# Minibinder mutations against an Acidobacteriota protein-glutamate methylesterase

Target, protein-glutamate methylesterase from an Acidobacteriota bacterium: MKHGRKSIIIIGSSTGGIKALKEIFNGFPLVDSSIIIVQHMPHFINRQIVHILSNNCSMEVQLAEHDQEIEPGTILIAPSERHLILLDNRKIALQDGPKVCFVKPSVDVCMLSAQQSSQVRFMGIILTGMGSDGTNGIQHMKKIGAKTIAQDKASSTIWSMPSNAIETGCVDLICTPEQISNNLINFCHGS

Starting binder: MDYDDLSEDEIYDELYEFYEDPYDFAVDEDLDEETIKLAKYNLDLMKTNKDIKALVDEFLENF

Structure prediction before any mutation:
């Protein structure tokens, strides 16, 4: 067994995010990472987004469950109507609470729960969306040593969440969905 | 279509609220005119189109 660090990627998105995620994960290989997606969406979409992202993707796509272990080779989607947090970078906790930035789940809530660790490599990604959710989160991700990426303006349906993240000075790379897909693959291989 | 045993009225209400919240946010925060127009366009589409399947398909293709 290689004794490398675990890789956890947190992706936040809103308006235009399902389109961006479909592009990122179309033809996506099985990699040795855990990917957590916080997409703002209505509750009835929970099952549909899992189906949509599983199509032509070799990762195991799941709706996240409370107390679930964060396993390599999985894409975990935060269910609508509850916040998702990481407990000790190891498990999923689903929590009730007030909306943050008018949304639940919130990207900020998820990203802020990630803890600095010598055992875990983090990547934080902010995709298209309206509002500023993920702005506090991306600053925290950068502070704990994560690689940080924002979606580029030309491919963004709404240039708000990525631009707010970029304005913090905490985004390392600005990428198209295709470039984000390549970065995800390289991050998992280059550990 | 599998929509978690929700009625068409329940699906419409969830989607309407989901589009209304970004519009209210954009207006309340005084975001730029282009962003407010996009958010309003989505909400107006809900008001003029009663085909739930078409509304959901549009959401999945463009959101």
């Amino acid at each position: 067994m290689k004794h490398g660090r675990k890789s956890i990627i947190i992706i936040g998105s809103s308006t235009g995010g399902i389109k961006a995620l479909k592009e990122i994960f179309n033809g996506f290989p099985l990699v040795d990472s855990s990917i957590i997606i916080v997409q703002h969406m209505p509750h009835f979409i929970n099952r549909q987004i899992v189906h949509i992202l599983s199509n032509n993707c070799s990762m195991e796509v799941q709706l996240a469950e409370h107390d679930q272990e964060i396993e390599p080779g999985t894409i975990l989607i935060a269910p609508s109507e509850r916040h998702l947090i990481l407990l000790d970078n190891r498990k999923i906790a689903l929590q009730d609470g007030p909306k943050v930035c008018f949304v639940k789940p919130s990207v900020d809530v998820c990203m802020l729960s990630a803890q600095q660790s010598s055992q875990v490599r983090f990547m934080g990604i902010i995709l298209t969306g309206m509002g500023s959710d993920g702005t506090n989160g991306i600053q925290h991700m950068k502070k704990i040593g994560a690689k940080t990426i924002a979606q580029d303006k030309a491919s963004s349906t709404i240039w708000s969440m990525p631009s707010n993240a970029i304005e913090t000075g905490c985004v390392d790379l600005i990428c198209t969905p295709e470039q984000i897909s390549n970065n995800l693959i390289n991050f998992c291989h280059g550990s | 279509m599998d929509y978690d045993d929700l009625s068409e009225d329940e699906i419409y209400d969830e989607l309407y609220e989901f589009y209304e919240d970004p519009y209210d946010f954009a207006v309340d925060e005084d975001l730029d005119e282009e962003t407010i127009k996009l958010a309003k366009y989505n909400l107006d589409l809900m008001k003029t189109n009663k085909d739930i399947k078409a509304l959901v398909d549009e959401f999945l293709e463009n959101f």

All structures and outcomes here come from computation, and no affinity was measured.

## F59K

F59, in binder helix 3, packed against target I18, P42 and I45. The lysine variant was predicted to bind worse than the starting design. It had no reliable pose, probably because a charge suits this nonpolar patch poorly.

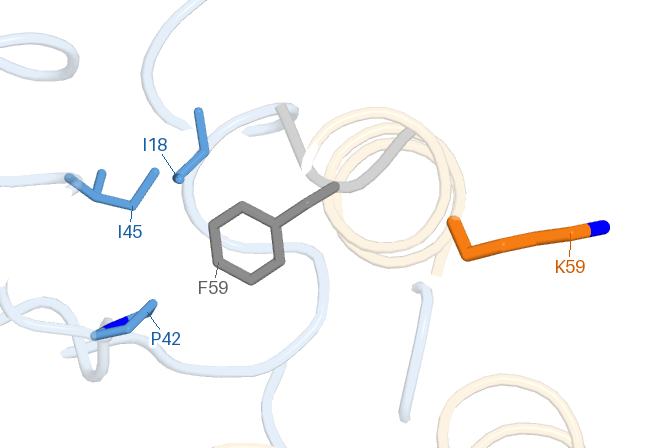
F59K overlaid on the parent's pose near target I18, P42 and I45, with the old side chain gray, the new one orange and target residues blue. These views use one predicted model apiece and draw its polar contacts as dashes; the discussion ignores those that don't recur across predictions.

## F59L + L60E

Beside F59, binder L60 rested on target I45 and I52. Changing both was expected to reduce affinity. No dependable pose emerged; a smaller side chain and an added charge may each have weakened the hydrophobic contact.

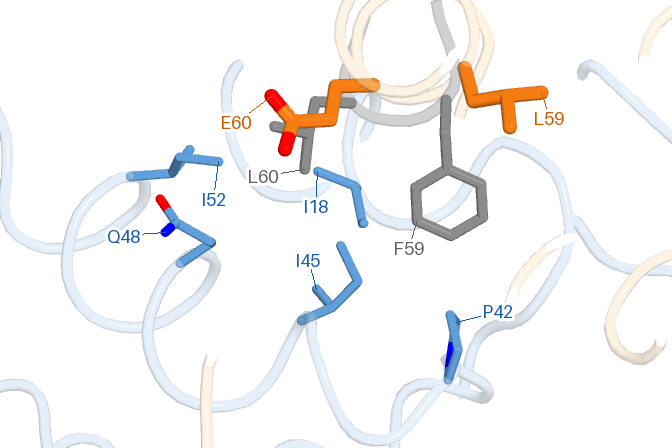
F59L + L60E overlaid on the parent's pose near target I18, I45 and I52.

## F18L + E61P

Binder F18, in helix 1, lay against target H40, M41 and P42, while E61, in helix 3, formed a salt bridge with target K22. The pair was predicted to bind worse. Its placement was uncertain, and the lost ring, lost charge or helix-disrupting proline could be responsible.

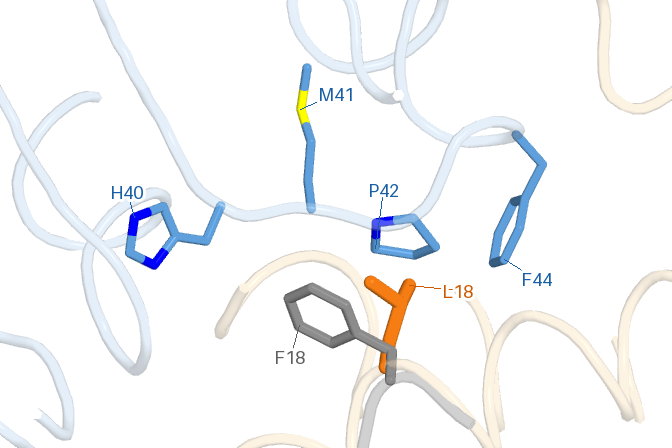
F18L overlaid on the parent's pose near target H40, M41 and P42.

## F59M

Methionine replaced the binder ring that covered target I18, P42 and I45. Predicted binding was about the same, so the parent was retained. A flexible nonpolar chain may substitute for phenylalanine, although the pose was too uncertain to show how.

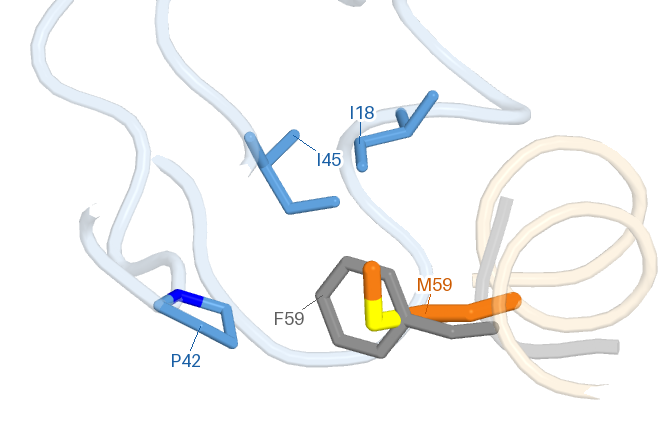
F59M beside target I18, P42 and I45.

## F59Y

This mutation added a hydroxyl to the same ring on target I18, P42 and I45. It was expected to reduce affinity. The model could not place the variant reliably, but the patch may have no room or partner for a hydroxyl.

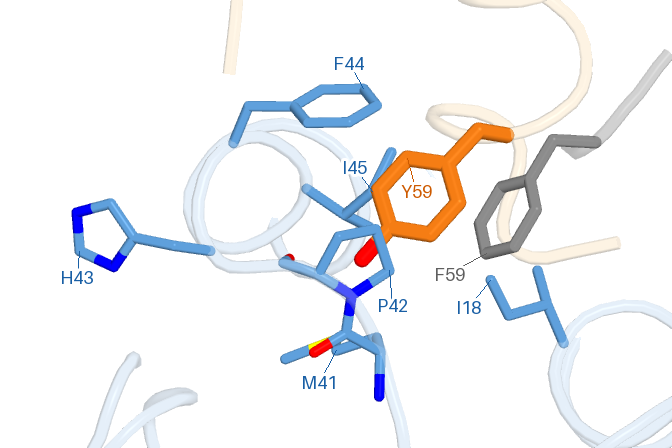
F59Y overlaid on the parent's pose near target I18, P42 and I45.

## F25Y

F25, in binder helix 1, touched target F102 and G131. With tyrosine there, the design was predicted to bind better and became the parent. Y25 packed against G131 without a new hydrogen bond, so the contacts left the gain unexplained.

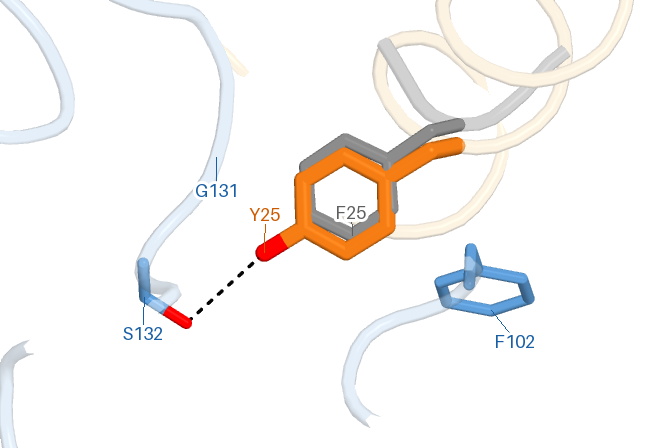
F25Y beside target F102, G131 and S132.

## D2L + L60N

D2, in the binder's N-terminal loop, only grazed target R47, and L60 packed against target I45 and I52. The variant was predicted to bind worse than the F25Y parent. No trustworthy pose was found; a polar amide facing two isoleucines is a plausible cause, though untested alone.

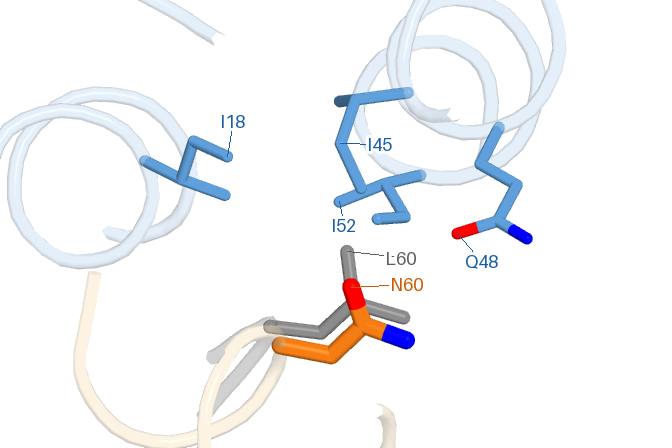
L60N beside target I45, Q48 and I52.

## D4L + E14D + F59L

Binder D4, in the N-terminal loop, paired with the charge of target R47. E14, in helix 1, hydrogen-bonded to the target's H43 backbone, touched F44 and sat near the like-charged E81, while F59 covered target P42 and I45. Together, the mutations were expected to reduce affinity. The pose was unreliable, and changes at all three sites may have contributed.

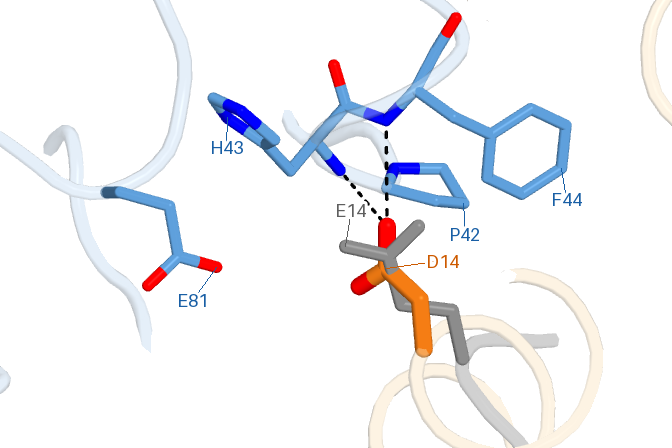
E14D beside target H43, F44 and E81.

## I11V + P22R

In binder helix 1, I11 touched target F44 and P22 touched target M130. This variant was predicted to bind far better and became the parent.

V11 still met F44, and R22 kept M130 while hydrogen-bonding to the target's F102 backbone. Binder E29 and L31 gained contacts with target F102 and M130, respectively, though binder L6 left F44. Arginine's reach and the removal of a helical proline may have helped, but neither mutation was isolated.

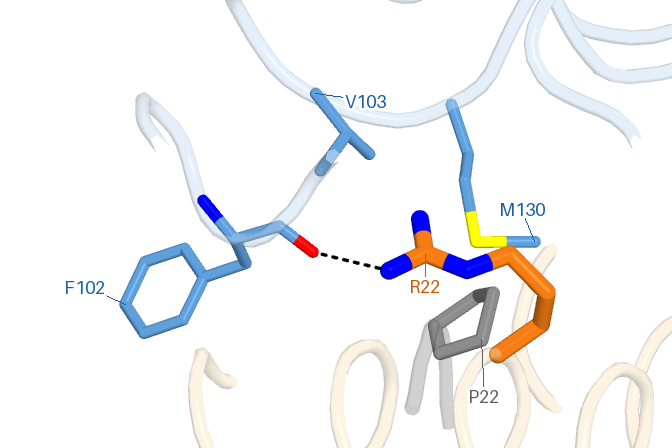
P22R beside target F102, V103 and M130.

## A26L + L60E

A26, in binder helix 1, brushed target M130, and L60 lay against target I45, Q48 and I52. A large reduction in affinity was expected.

L26 packed against M130, but binder Y25 and L31 lost that contact, and E29 lost target F102. E60 traded leucine's packing for a salt bridge with target K22. Crowding at M130, the uncovered isoleucines, or both, could explain the loss.

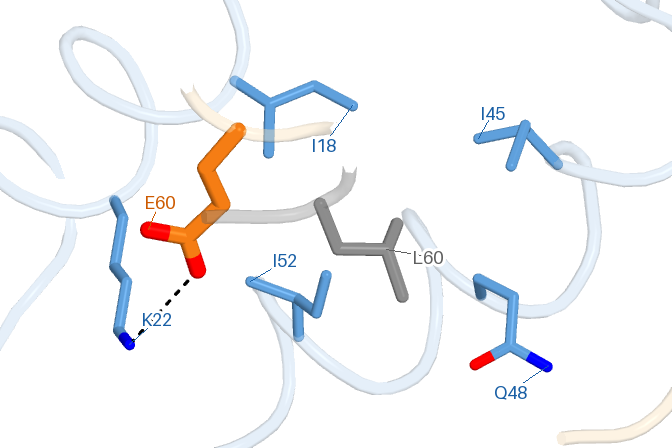
L60E beside target K22, I45, Q48 and I52.

## E14K + E34K + F63Y

Binder E14 touched target H43 and F44 and hydrogen-bonded to their backbone; E34, in helix 2, had no stable contact. Terminal F63 packed against target S14 and T15, its backbone hydrogen-bonding to that of G16, G17 and I18. The combination was expected to enhance affinity and was carried forward.

K14 kept only the F44 packing, and K34 bonded to the target's T157 backbone. Y63 retained the backbone bonds, packed against T15 and I18, and hydrogen-bonded to T15. Binder Y3 also gained a backbone bond to F44. The new bonds plausibly helped, though no single mutation can be credited.

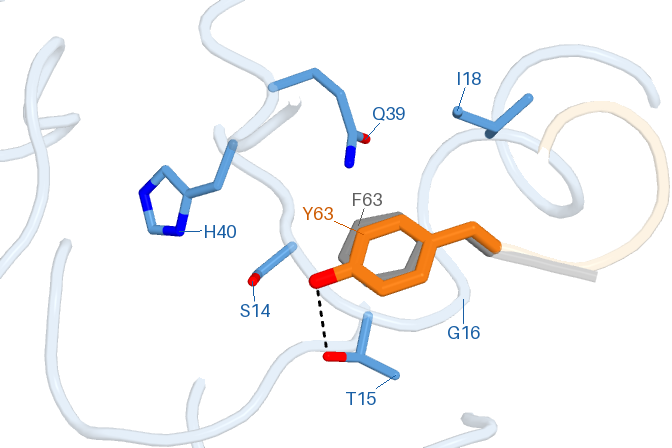
F63Y beside target S14, T15, G16 and I18.

## R22L + F59Y

Binder R22 bonded to the target's F102 backbone and touched M130, while F59 covered target I18, P42 and I45. The variant was predicted to bind far worse than its parent.

The pose shifted: L22 met target T15 and I158, Y59 lost P42, and binder F18 left target H40 and M41. Leucine cannot make arginine's hydrogen bond, and F59Y had already been unfavorable alone, so both probably contributed.

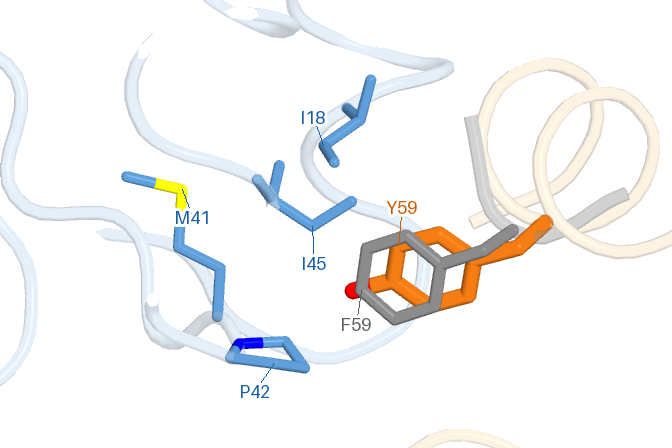
F59Y beside target I18, P42 and I45.

## R22Q + Y25N + Y63W

Binder R22 and Y25 both engaged target F102 and M130, with Y25 also on G131; Y63 hydrogen-bonded to target T15. These mutations were expected to reduce affinity greatly.

Q22 made only glancing contacts, and N25 kept just F102. W63 retained the backbone bonds and gained one to the target's H40 backbone, but lost the T15 hydrogen bond. Thinner coverage around M130 may have outweighed new salt bridges to target E81 and K99.

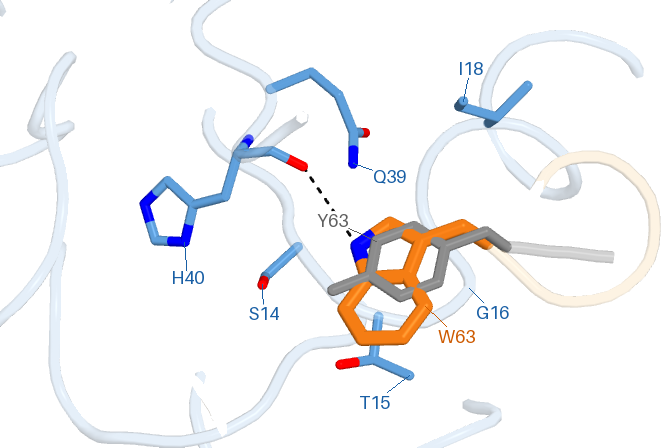
Y63W beside target S14, T15 and H40.

## D2L + Y25G

Binder D2 now formed a salt bridge with target R47, and Y25 spanned target F102, M130 and G131. Predicted binding was worse.

L2 still packed against R47 and its backbone bonded to target Q48, but the salt bridge was gone. G25 scarcely reached F102, and binder R22 lost M130. Glycine probably cost both packing and helix stability, though its share is unknown.

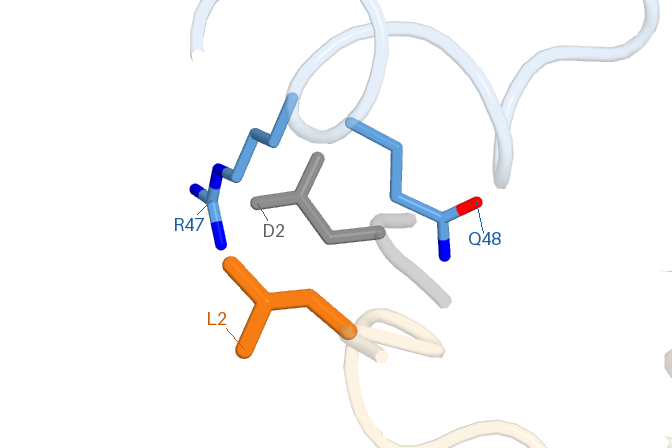
D2L beside target R47 and Q48, with the parent overlaid on the new pose.

## V11N + E61Y + Y63H

Binder V11 touched target F44, E61 paired with target K22, and Y63 engaged target T15 through I18. The variant was predicted to bind much worse.

N11 stayed on F44, but Y61 hardly contacted K22, and H63 lost I18 and the T15 hydrogen bond. Binder D2 also left target R47. Both ends of the binder appeared to loosen.

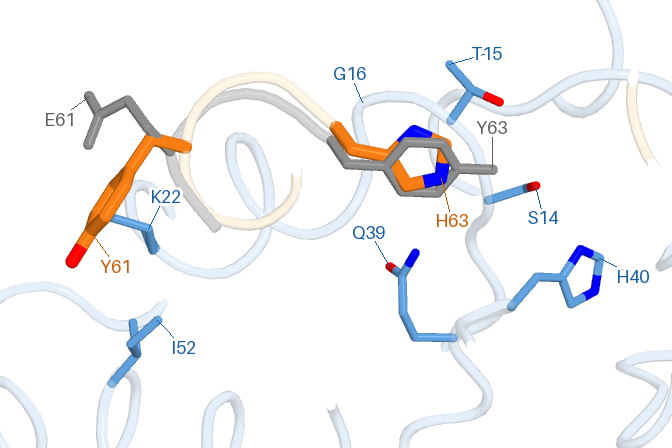
E61Y and Y63H beside target T15, G16 and K22.

## Y25F + F59N

Binder Y25 lay on target F102, M130 and G131, and F59 on target I18, P42 and I45. Replacing both was expected to reduce affinity sharply. No credible pose resulted. Undoing the favorable F25Y and putting an amide on the nonpolar patch may both have mattered.

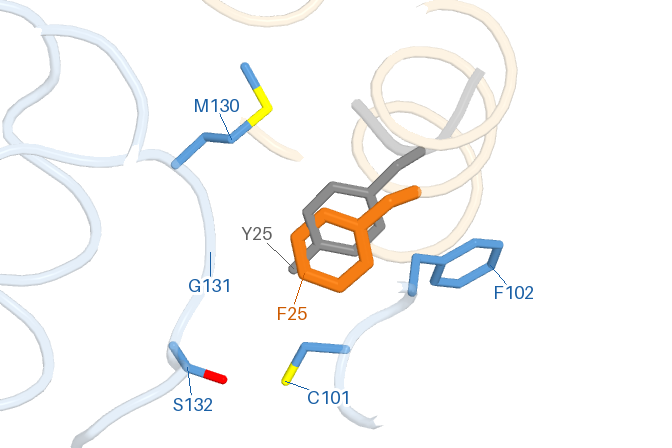
Y25F beside target F102, M130 and G131.

## Final design and target preferences

The best design carried I11V + E14K + P22R + F25Y + E34K + F63Y. It had a confidently modelled interface and was predicted to bind far better than the start.

Final binder: MDYDDLSEDEVYDKLYEFYEDRYDYAVDEDLDEKTIKLAKYNLDLMKTNKDIKALVDEFLENY

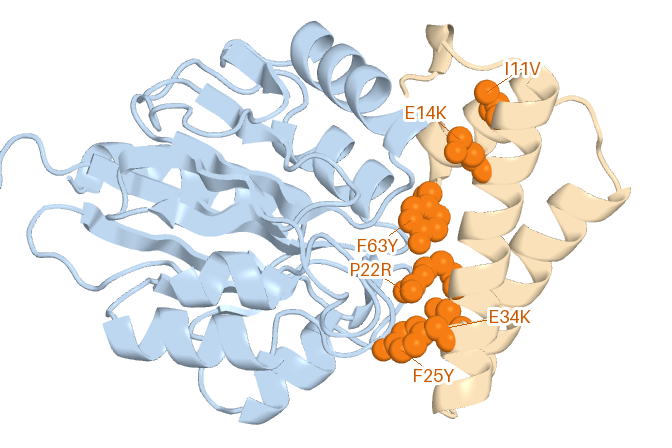
The final complex, with the target pale blue, the binder pale orange and mutated side chains as orange spheres.

The predictions favored nonpolar cover for target I18, P42, I45 and I52: phenylalanine at binder position 59, with methionine tolerated, and leucine at 60. Binder F18 covered target H40 to P42, while Y3, L6, V11, K14 and L15 gathered around target F44.

Near target F102 and M130, the predictions favored tyrosine at binder position 25 and arginine at 22. The best design also used K34 to reach the target's T157 backbone, Y63 to bond with target T15 through I18, and acidic D2, D21 and E61 opposite target R47, K99 and K22. Of the retained mutations, only F25Y was tested alone.

The predictions argued against lysine or tyrosine at binder position 59. Combined mutations also suggested avoiding polar side chains at 60, small ones at 25, and loss of R22 or E61.